Student: The target is a DUF892 family protein.

Target sequence: MGVLGQMYRLLTVAGAHEADKASDRRPLQLRLNDARRELDIALDAGRTDTAHLRLMVQEMERTFELRNTHARLLEGQDQEDAAMEIYETNVTDMFAGSVPYERLLQIYTHKKATKEAQRVARACLAHAAVDLDAATRALCLSTLQIPNEIDPE

Starting minibinder sequence: PSDEERELAVSVLYDGIEIGLNIMIDAAESGGKKLSLREVGEKALAQESEKTGIKFNEDDIKIWTKKVEDLLR

This is the structural model for those sequences.
């Protein structure tokens, strides 16, 4: 049994607290934001017993990252519908980064699925607006037929 | 098992999968030699080993391969 196998066993033995996480039905980004806030509060208070909060934050962040990478692989394998399903999961989970929104906008626009593209554009502006890159923001506004107030010159 | 050991285990397991998926993406984008899942696993765990200093053996490649097969089913 190698090191990776030992690590899987280690996580399986500890799996009882994962059942508690499964009961929280809120979008993953909201759960992540709460865990980050709780961690920040604990650190500001000088607590040293923060490992469980750091683990929770890490697992939720890595879940989003892995979903995006998996969907990107599926697109490269010409499995567009499967990729879309994963990107839509990240939209439903309110992911605060551009990738799922940008990819779905490109896909829905190519398919001429205008209502779905507009739904995704609105979700993007609502969920990711604070740190949204200019190109993705412009794509969302163009999809919704809203003039971009920032002059592109 | 300590929380530190659990943190490391999560980091290593997610790194291994993420590195492997990116290897497959890069291979597809470059139009290069198609790698078997086992070959991807070998490369992914070698990169994780370089990052962490952890040594992985043949059984680890098999476990990685099974996990990624289940993910991609």
């Amino acid at each position: 049994m190698g090191v990776l196998g030992q690590m899987y066993r280690l996580l399986t033995v500890a799996g009882a607290h994962e059942a508690d996480k499964a009961s929280d039905r809120r979008p993953l980004q909201l759960r992540l934001n709460d865990a980050r806030r709780e961690l920040d509060i604990a650190l500001d208070a000088g607590r040293t017993d923060t490992a469980h909060l750091r683990l929770m934050v890490q697992e939720m962040e890595r879940t989003f990252e892995l979903r995006n990478t998996h969907a990107r692989l599926l697109e490269g394998q010409d499995q567009e519908d499967a990729a879309m399903e994963i990107y839509e999961t990240n939209v439903t989970d309110m992911f605060a980064g551009s990738v799922p929104y940008e990819r779905l906008l490109q896909i829905y626009t190519h398919k001429k699925a205008t209502k779905e593209a507009q739904r995704v554009a609105r979700a993007c502006l609502a969920h990711a607006a604070v740190d949204l890159d200019a190109a993705t923001r412009a794509l969302c506004l163009s999809t919704l037929q809203i003039p971009n107030e920032i002059d592109p010159e | 098992p300590s929380d530190e050991e659990r943190e490391l285990a999560v980091s290593v397991l997610y790194d291994g999968i993420e590195i492997g998926l990116n290897i497959m993406i890069d291979a597809a984008e470059s139009g290069g030699k198609k790698l078997s899942l086992r070959e991807v696993g070998e490369k992914a765990l070698a990169q994780e080993s370089e990052k962490t200093g952890i040594k992985f053996n043949e059984d680890d490649i098999k476990i990685w391969t099974k996990k990624v097969e289940d993910l991609l089913r």

Tutor: All structures and binding effects here are computed predictions, not experimental measurements.

Student: In the binder, would leucine in place of Arg6, threonine in place of Ser11 and methionine in place of Ile63 be a gain or a loss?

Tutor: A predicted gain, and all three carry forward. Leu6, in the first helix, keeps arginine's contact with target Leu55 and adds Leu10 and Ala14, a nonpolar patch that plausibly suits it. Thr11 hydrogen-bonds to target Gln58, which serine only grazes. In the third helix, Met63 trades target Tyr8 for Leu4 and Gly5. The credit cannot be assigned to one mutation.

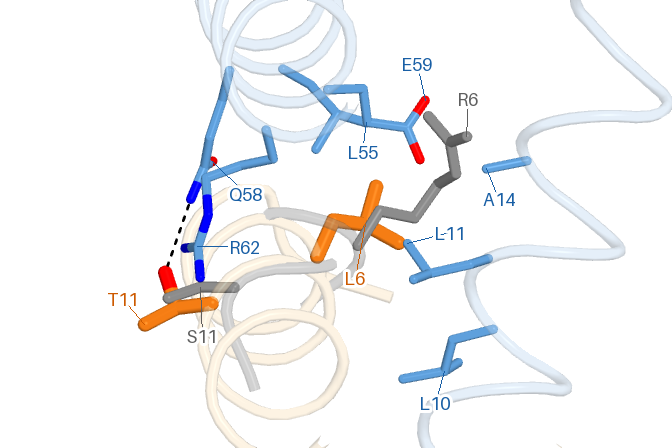
Leucine in place of Arg6 and threonine in place of Ser11 near target Leu10, Leu55 and Gln58, with old side chains gray, new ones orange and target residues blue. Only one of the repeated predictions is pictured each time, with dashes for its possible hydrogen bonds; a bond that most other predictions lack is treated as absent in the text.

Student: True or false: methionine in place of Tyr14, tryptophan in place of Glu18 and phenylalanine in place of Leu21 would outperform the best design so far.

Tutor: False, the mutant is predicted to underperform badly. The original residues line the first helix against target Arg62, Glu65, Leu66, Thr69 and His70. Two new rings may crowd that stretch, but the mutant has no reliable placement to inspect.

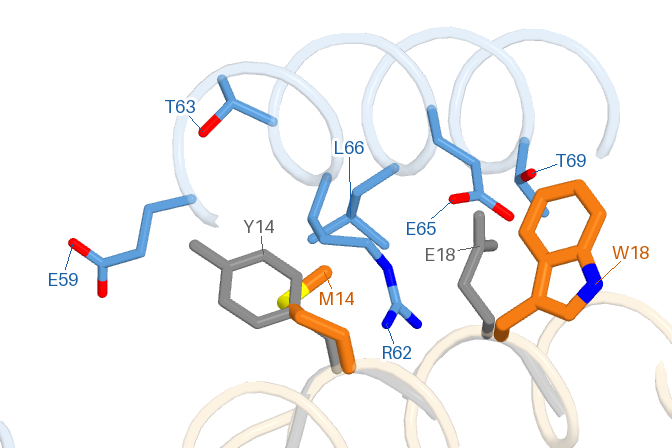
Methionine in place of Tyr14 and tryptophan in place of Glu18, overlaid on the earlier pose near target Arg62, Leu66 and Thr69.

Student: Explain what aspartate in place of Glu29, glutamate in place of Phe56, glycine in place of Lys67 and isoleucine in place of Leu72 do to binding.

Tutor: They severely impair predicted binding, leaving the new contacts uncertain. Beforehand, Glu29 pairs with target Arg72, loop residue Phe56 covers target Val3 and Leu4, and Lys67 and Leu72 meet target Tyr8 and His70. A charge against nonpolar residues could hurt, as could flexible glycine within a helix.

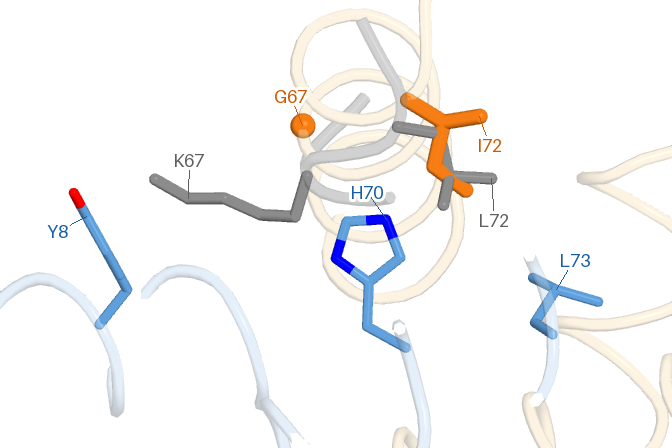
Isoleucine in place of Leu72 and glycine in place of Lys67, overlaid on the earlier pose near target Tyr8 and His70.

Student: Does the mutant with arginine in place of Tyr14, valine in place of Leu21 and methionine in place of Leu72 enhance binding?

Tutor: No, predicted binding is about the same, so it is set aside. Arg14 leaves target Arg62 and Leu66 for Gln58. Val21 gives up target His70 but adds Glu65 and Leu66, while Met72 adds target Leu66 and Arg67. These gains may offset the lost tyrosine contacts.

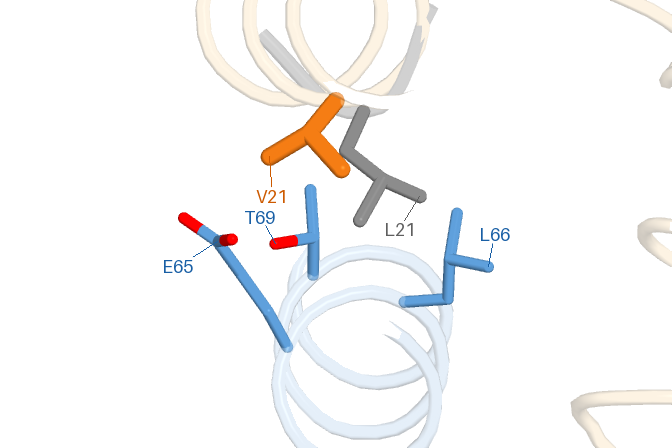
Valine in place of Leu21 near target Glu65, Leu66 and Thr69, with the old binder overlaid on the new pose.

Student: Would phenylalanine in place of Ile25, leucine in place of Asp59 and glutamate in place of Asp60 make the binder better?

Tutor: Probably not; it looks far worse, with no dependable bound arrangement. The two aspartates in the third helix hydrogen-bond to the target backbone at Met1, Val3 and Leu4. Leucine's side chain cannot do that, and glutamate may reach too far. Phenylalanine might also fit poorly where Ile25 meets target Arg72 and Leu73.

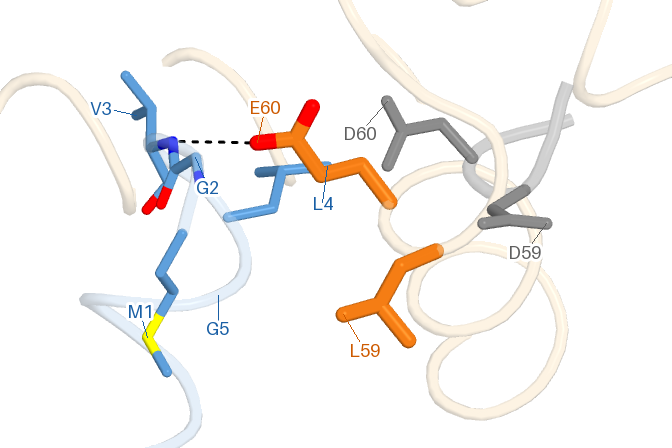
Glutamate in place of Asp60 and leucine in place of Asp59 near target Met1 through Gly5.

Student: Would asparagine in place of Pro1, valine in place of Ala9 and tyrosine in place of Phe56 be a gain or a loss?

Tutor: A large predicted loss. Asn1 drops proline's contact with target Leu10. Val9 and Tyr56 keep their partners, but binder Leu8 and Leu13 lose target Met7 and Leu4, respectively. The bulkier valine, against target Met7 and Leu11, may push its neighbors away.

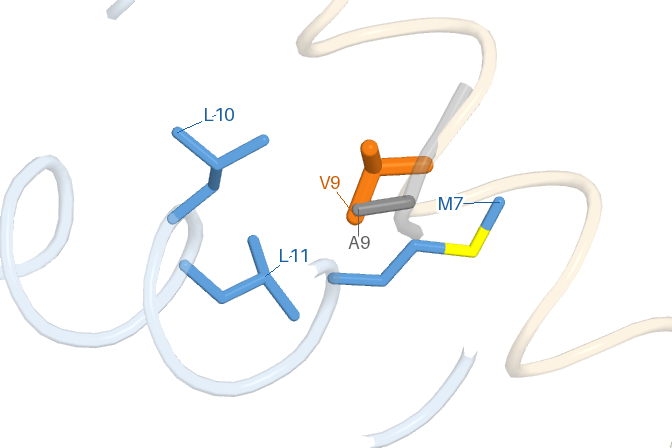
Valine in place of Ala9 near target Met7, Leu10 and Leu11.

Student: True or false: serine in place of Ala9, methionine in place of Ile25 and arginine in place of Asp59 would outperform the best design so far.

Tutor: False, it is expected to fall far short, and its position on the target is unresolved. Serine brings a hydroxyl to a nonpolar patch, methionine is more flexible than isoleucine, and arginine reverses the charge beside target Met1. Any of these could contribute.

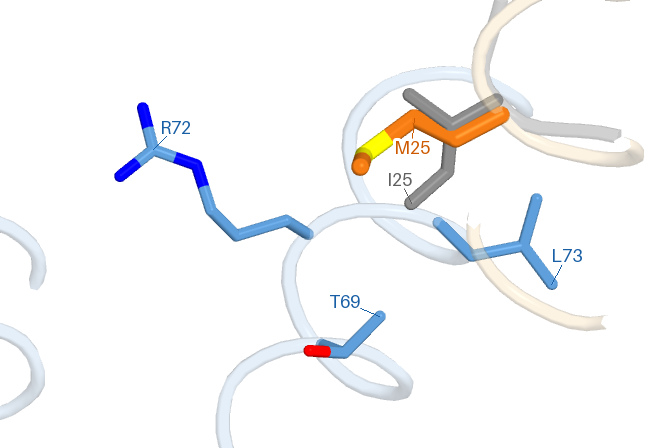
Methionine in place of Ile25 near target Thr69, Arg72 and Leu73.

Student: Explain the effect of methionine in place of Ala9, tyrosine in place of Val12, lysine in place of Glu18 and lysine in place of Asn57.

Tutor: They sharply impair modelled binding, and no trustworthy complex emerges. Ala9 and Val12 both rest against target Met7, so enlarging them together may overcrowd it. The lysines add positive charge at positions near target Glu65 and Met1, with unknown effect.

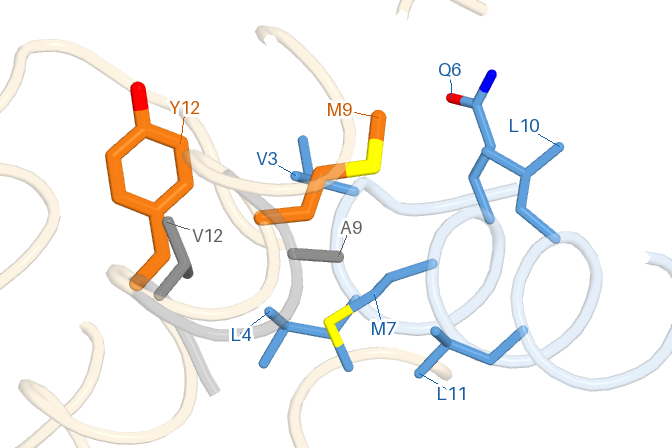
Methionine in place of Ala9 and tyrosine in place of Val12 near target Leu4, Met7 and Leu11.

Student: Do serine in place of Val10, leucine in place of Glu18 and phenylalanine in place of Leu71 enhance binding?

Tutor: Yes, they enhance predicted binding and are all kept. Ser10 packs less widely than valine but retains target Leu11 and hydrogen-bonds to Arg62. Leu18 sacrifices a hydrogen bond to target Thr69, but removes a likely repulsion with Glu65 and reaches Leu66. Phe71 keeps target His70 and adds Leu66. Less charge conflict and better nonpolar coverage may both help.

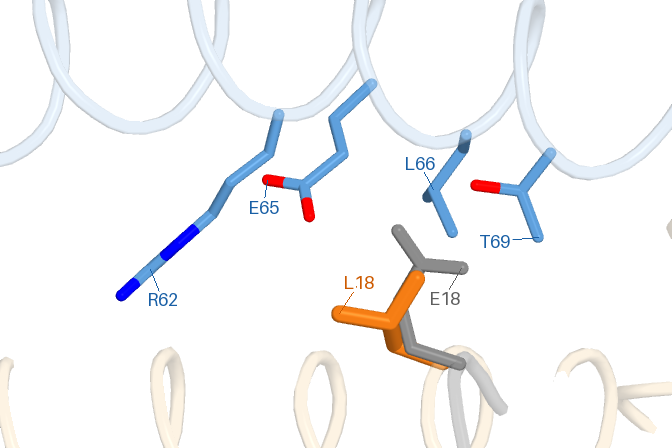
Leucine in place of Glu18 near target Glu65, Leu66 and Thr69.

Student: Would tyrosine in place of Leu6, tryptophan in place of Glu7, phenylalanine in place of Tyr14 and glutamine in place of Asn22 make the binder better?

Tutor: Probably not; it looks much worse. Tyr6 keeps leucine's partners and Gln22 stays peripheral. However, Trp7 loses the salt bridge to target Arg54, and Phe14 loses tyrosine's hydrogen bond to target Glu65. Aromatic packing may not repay those polar losses.

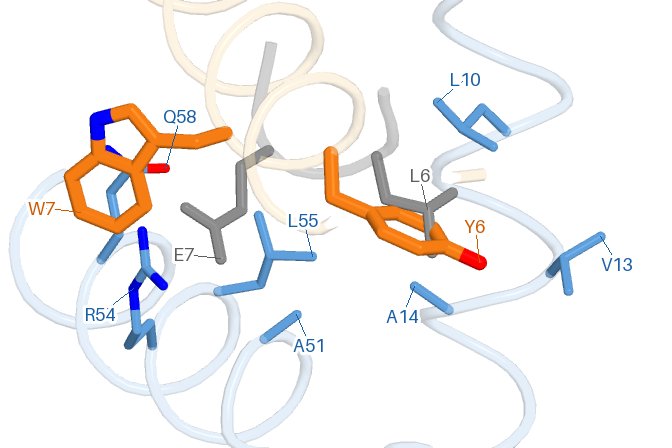
Tyrosine in place of Leu6 and tryptophan in place of Glu7 near target Leu10, Arg54 and Leu55.

Student: Would methionine in place of Ser10, aspartate in place of Asn57 and glutamine in place of Leu72 be a gain or a loss?

Tutor: A heavy computed loss. Met10 actually adds contacts with target Leu55 and Glu59, Asp57 stays marginal, and Gln72 still meets target His70. Binder Asp59 loses its hold on target Met1, but the contacts do not clearly explain so large a drop.

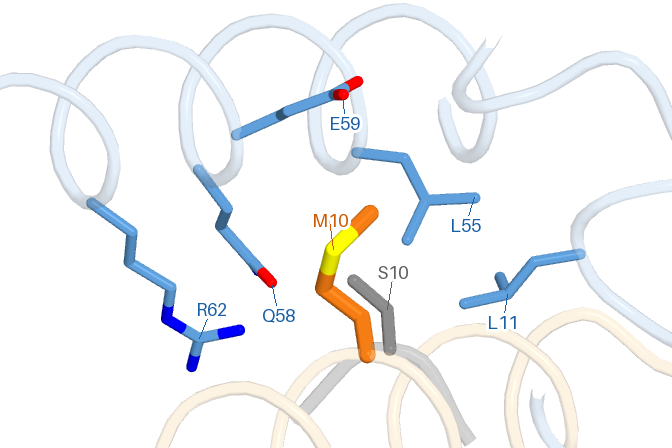
Methionine in place of Ser10 near target Leu11, Leu55, Glu59 and Arg62.

Student: True or false: histidine in place of Ala9, asparagine in place of Leu21 and lysine in place of Glu29 would outperform the best design so far.

Tutor: False, the prediction is far poorer, with no credible docking. Histidine may be too large and polar for alanine's place beside target Met7 and Leu11. Asparagine could weaken packing against target Thr69, and lysine puts a like charge where glutamate pairs with target Arg72.

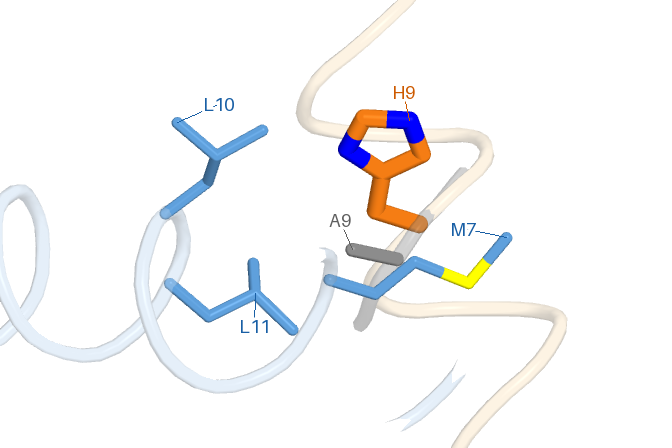
Histidine in place of Ala9 near target Met7, Leu10 and Leu11.

Student: Explain what alanine in place of Gly16, lysine in place of Ile17, threonine in place of Ser36 and isoleucine in place of Gln47 do to binding.

Tutor: They enhance predicted binding, and all four carry forward. Lys17 touches target Leu66 as isoleucine does, the others make no lasting target contact, and binder Leu8 and Leu18 lose some packing. The contacts therefore do not explain the gain. Alanine may steady the first helix better than glycine.

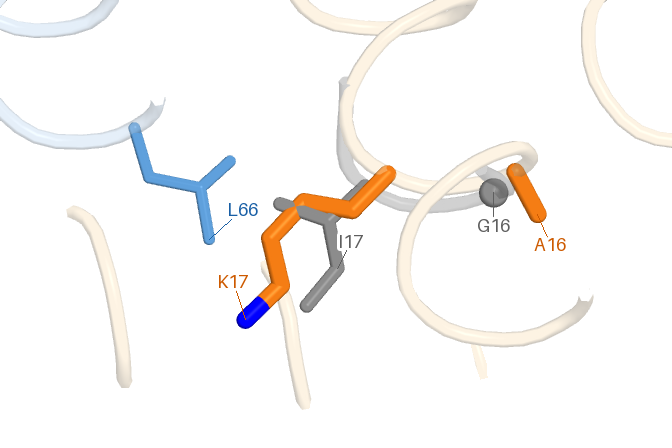
Lysine in place of Ile17 and alanine in place of Gly16, shown with target Leu66.

Student: Do glycine in place of Glu7, aspartate in place of Tyr14 and isoleucine in place of Phe56 enhance binding?

Tutor: No, they greatly reduce modelled binding. Gly7 forfeits the salt bridge to target Arg54, and Asp14 keeps target Arg62 but loses Leu66. Ile56 loses target Val3 and only brushes Leu4. The smaller side chains seem to leave too much surface uncovered.

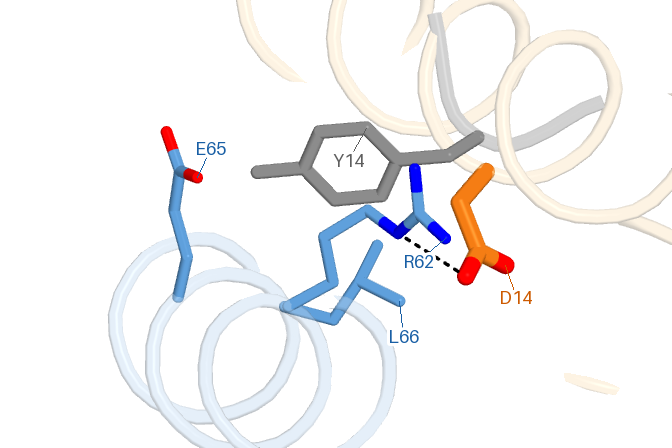
Aspartate in place of Tyr14 near target Arg62, Glu65 and Leu66.

Student: Would methionine in place of Tyr14, lysine in place of Ala28, valine in place of Lys67 and glutamate in place of Leu72 make the binder better?

Tutor: Probably not; it looks far worse. Lys28 adds a hydrogen bond to the backbone of target Gly76, but Met14 loses target Leu66, and Val67 and Glu72 scarcely reach target Tyr8 and His70. Binder Ser10 and Thr11 also lose their hydrogen bonds to target Arg62, so several losses may add up.

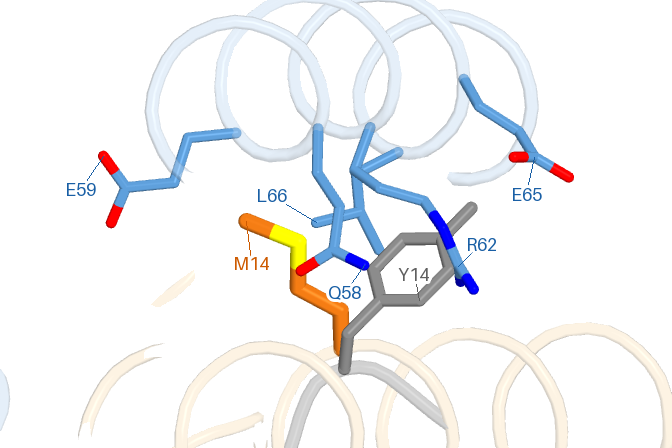
Methionine in place of Tyr14 near target Arg62, Glu65 and Leu66.

Student: Would glutamate in place of Ile25, lysine in place of Ala28 and aspartate in place of Asn57 be a gain or a loss?

Tutor: A predicted loss. Glu25 forms a salt bridge with target Arg72, but binder Glu29 loses its own, and isoleucine's packing against target Thr69, Arg72 and Leu73 disappears. Lys28 and Asp57 keep the earlier contacts. The mutant apparently spends packing merely to relocate a salt bridge.

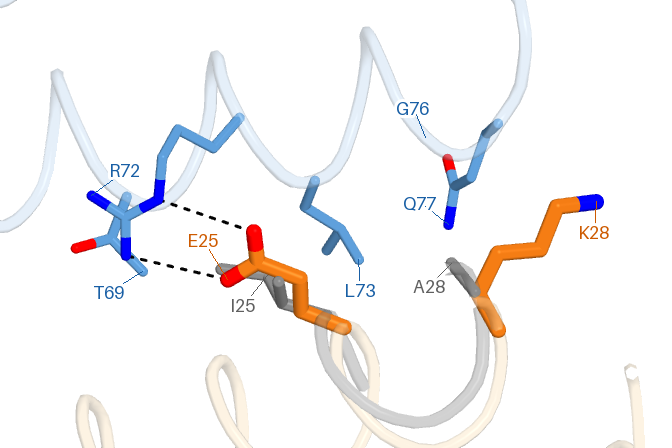
Glutamate in place of Ile25 and lysine in place of Ala28 near target Arg72, Leu73 and Gly76.

Student: True or false: leucine in place of Ser10, methionine in place of Asn22, tryptophan in place of Met63 and asparagine in place of Leu72 would outperform the best design so far.

Tutor: False, it is predicted to underperform. Leu10 gains target Leu55 but loses the hydrogen bond to Arg62. Met22 stays peripheral, Trp63 adds target Leu4 and Gly5, and Asn72 swaps packing for a hydrogen bond at target His70. Binder Phe71 also loses target Leu66, and the added contacts seem not to compensate.

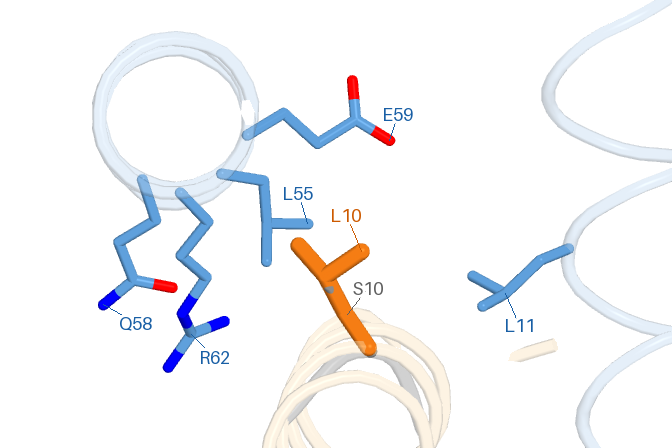
Leucine in place of Ser10 near target Leu11, Leu55 and Arg62.

Student: Explain what valine in place of Leu21, phenylalanine in place of Ala28 and leucine in place of Glu29 do to binding.

Tutor: They impair computed binding. Val21 adds target Leu73, and Phe28 spreads from target Gly76 onto Leu73 and Gln77. Meanwhile, Leu29 gives up the salt bridge to target Arg72 and binder Ile25 loses target Thr69. The ring may disturb the fit at this end of the helix.

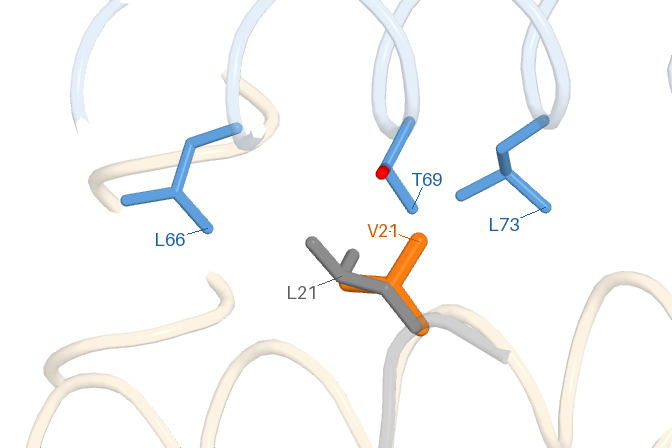
Valine in place of Leu21 near target Leu66, Thr69 and Leu73.

Student: Do serine in place of Thr11, valine in place of Ala28 and asparagine in place of Glu29 enhance binding?

Tutor: No, predicted binding is essentially unaltered, and they are not kept. Val28 still meets target Gly76, while Ser11 loses the hydrogen bond to target Arg62 and Asn29 loses the salt bridge to target Arg72. This suggests that neither link is essential.

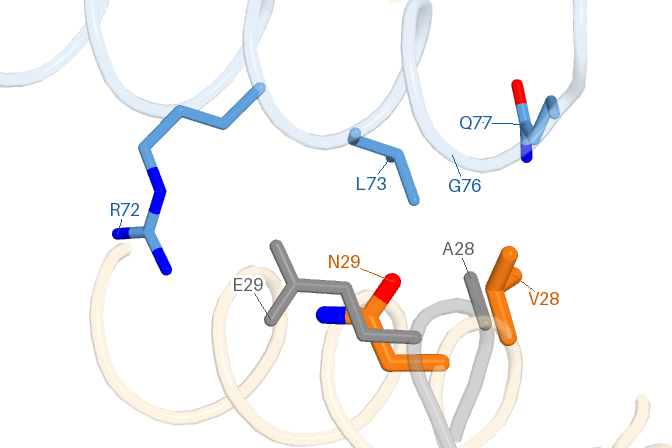
Valine in place of Ala28 and asparagine in place of Glu29 near target Arg72 and Gly76.

Student: Which design is best overall?

Tutor: It combines Leu6, Thr11 and Met63, then Ser10, Leu18 and Phe71, then Ala16, Lys17, Thr36 and Ile47. It is predicted to be far better than the start, with a confidently modelled interface.

Final sequence: PSDEELELASTVLYDAKLIGLNIMIDAAESGGKKLTLREVGEKALAIESEKTGIKFNEDDIKMWTKKVEDFLR

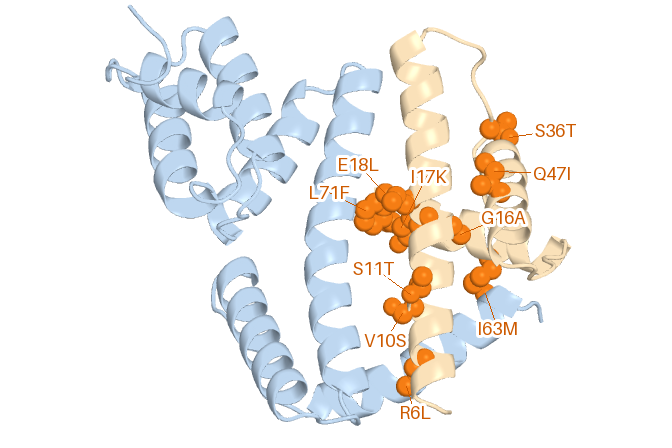
The final complex, with the target pale blue, the binder pale orange and side chains that differ from the start as orange spheres.

Student: What does this target want from a binder?

Tutor: The predictions favor a long helix with a largely nonpolar face, although the grouped mutations make each preference an inference. At one end, binder Leu6, a small Ala9, Val12 and Leu13 cover the patch around target Met7, Leu10, Leu11 and Leu55. Farther along, binder Tyr14, Leu18, Leu21 and Ile25 follow the target from Arg62 to Leu73, with Phe71 and Leu72 from the third helix covering target His70. At the target's amino terminus, the favored pairing is binder Phe56 for packing and Asp60 for hydrogen bonds to the backbone. Binder Glu7 and Ser10 supply polar partners for target Arg54 and Arg62.

The predictions discourage replacing binder Ala9, Ile25 or Phe56, an acid at position 18 facing target Glu65, and polar residues at binder position 72. Tyr14 looks worth keeping, though arginine is tolerated in one combination. Above all, they favor preserving a close fit over adding bulk simply to touch more of the target.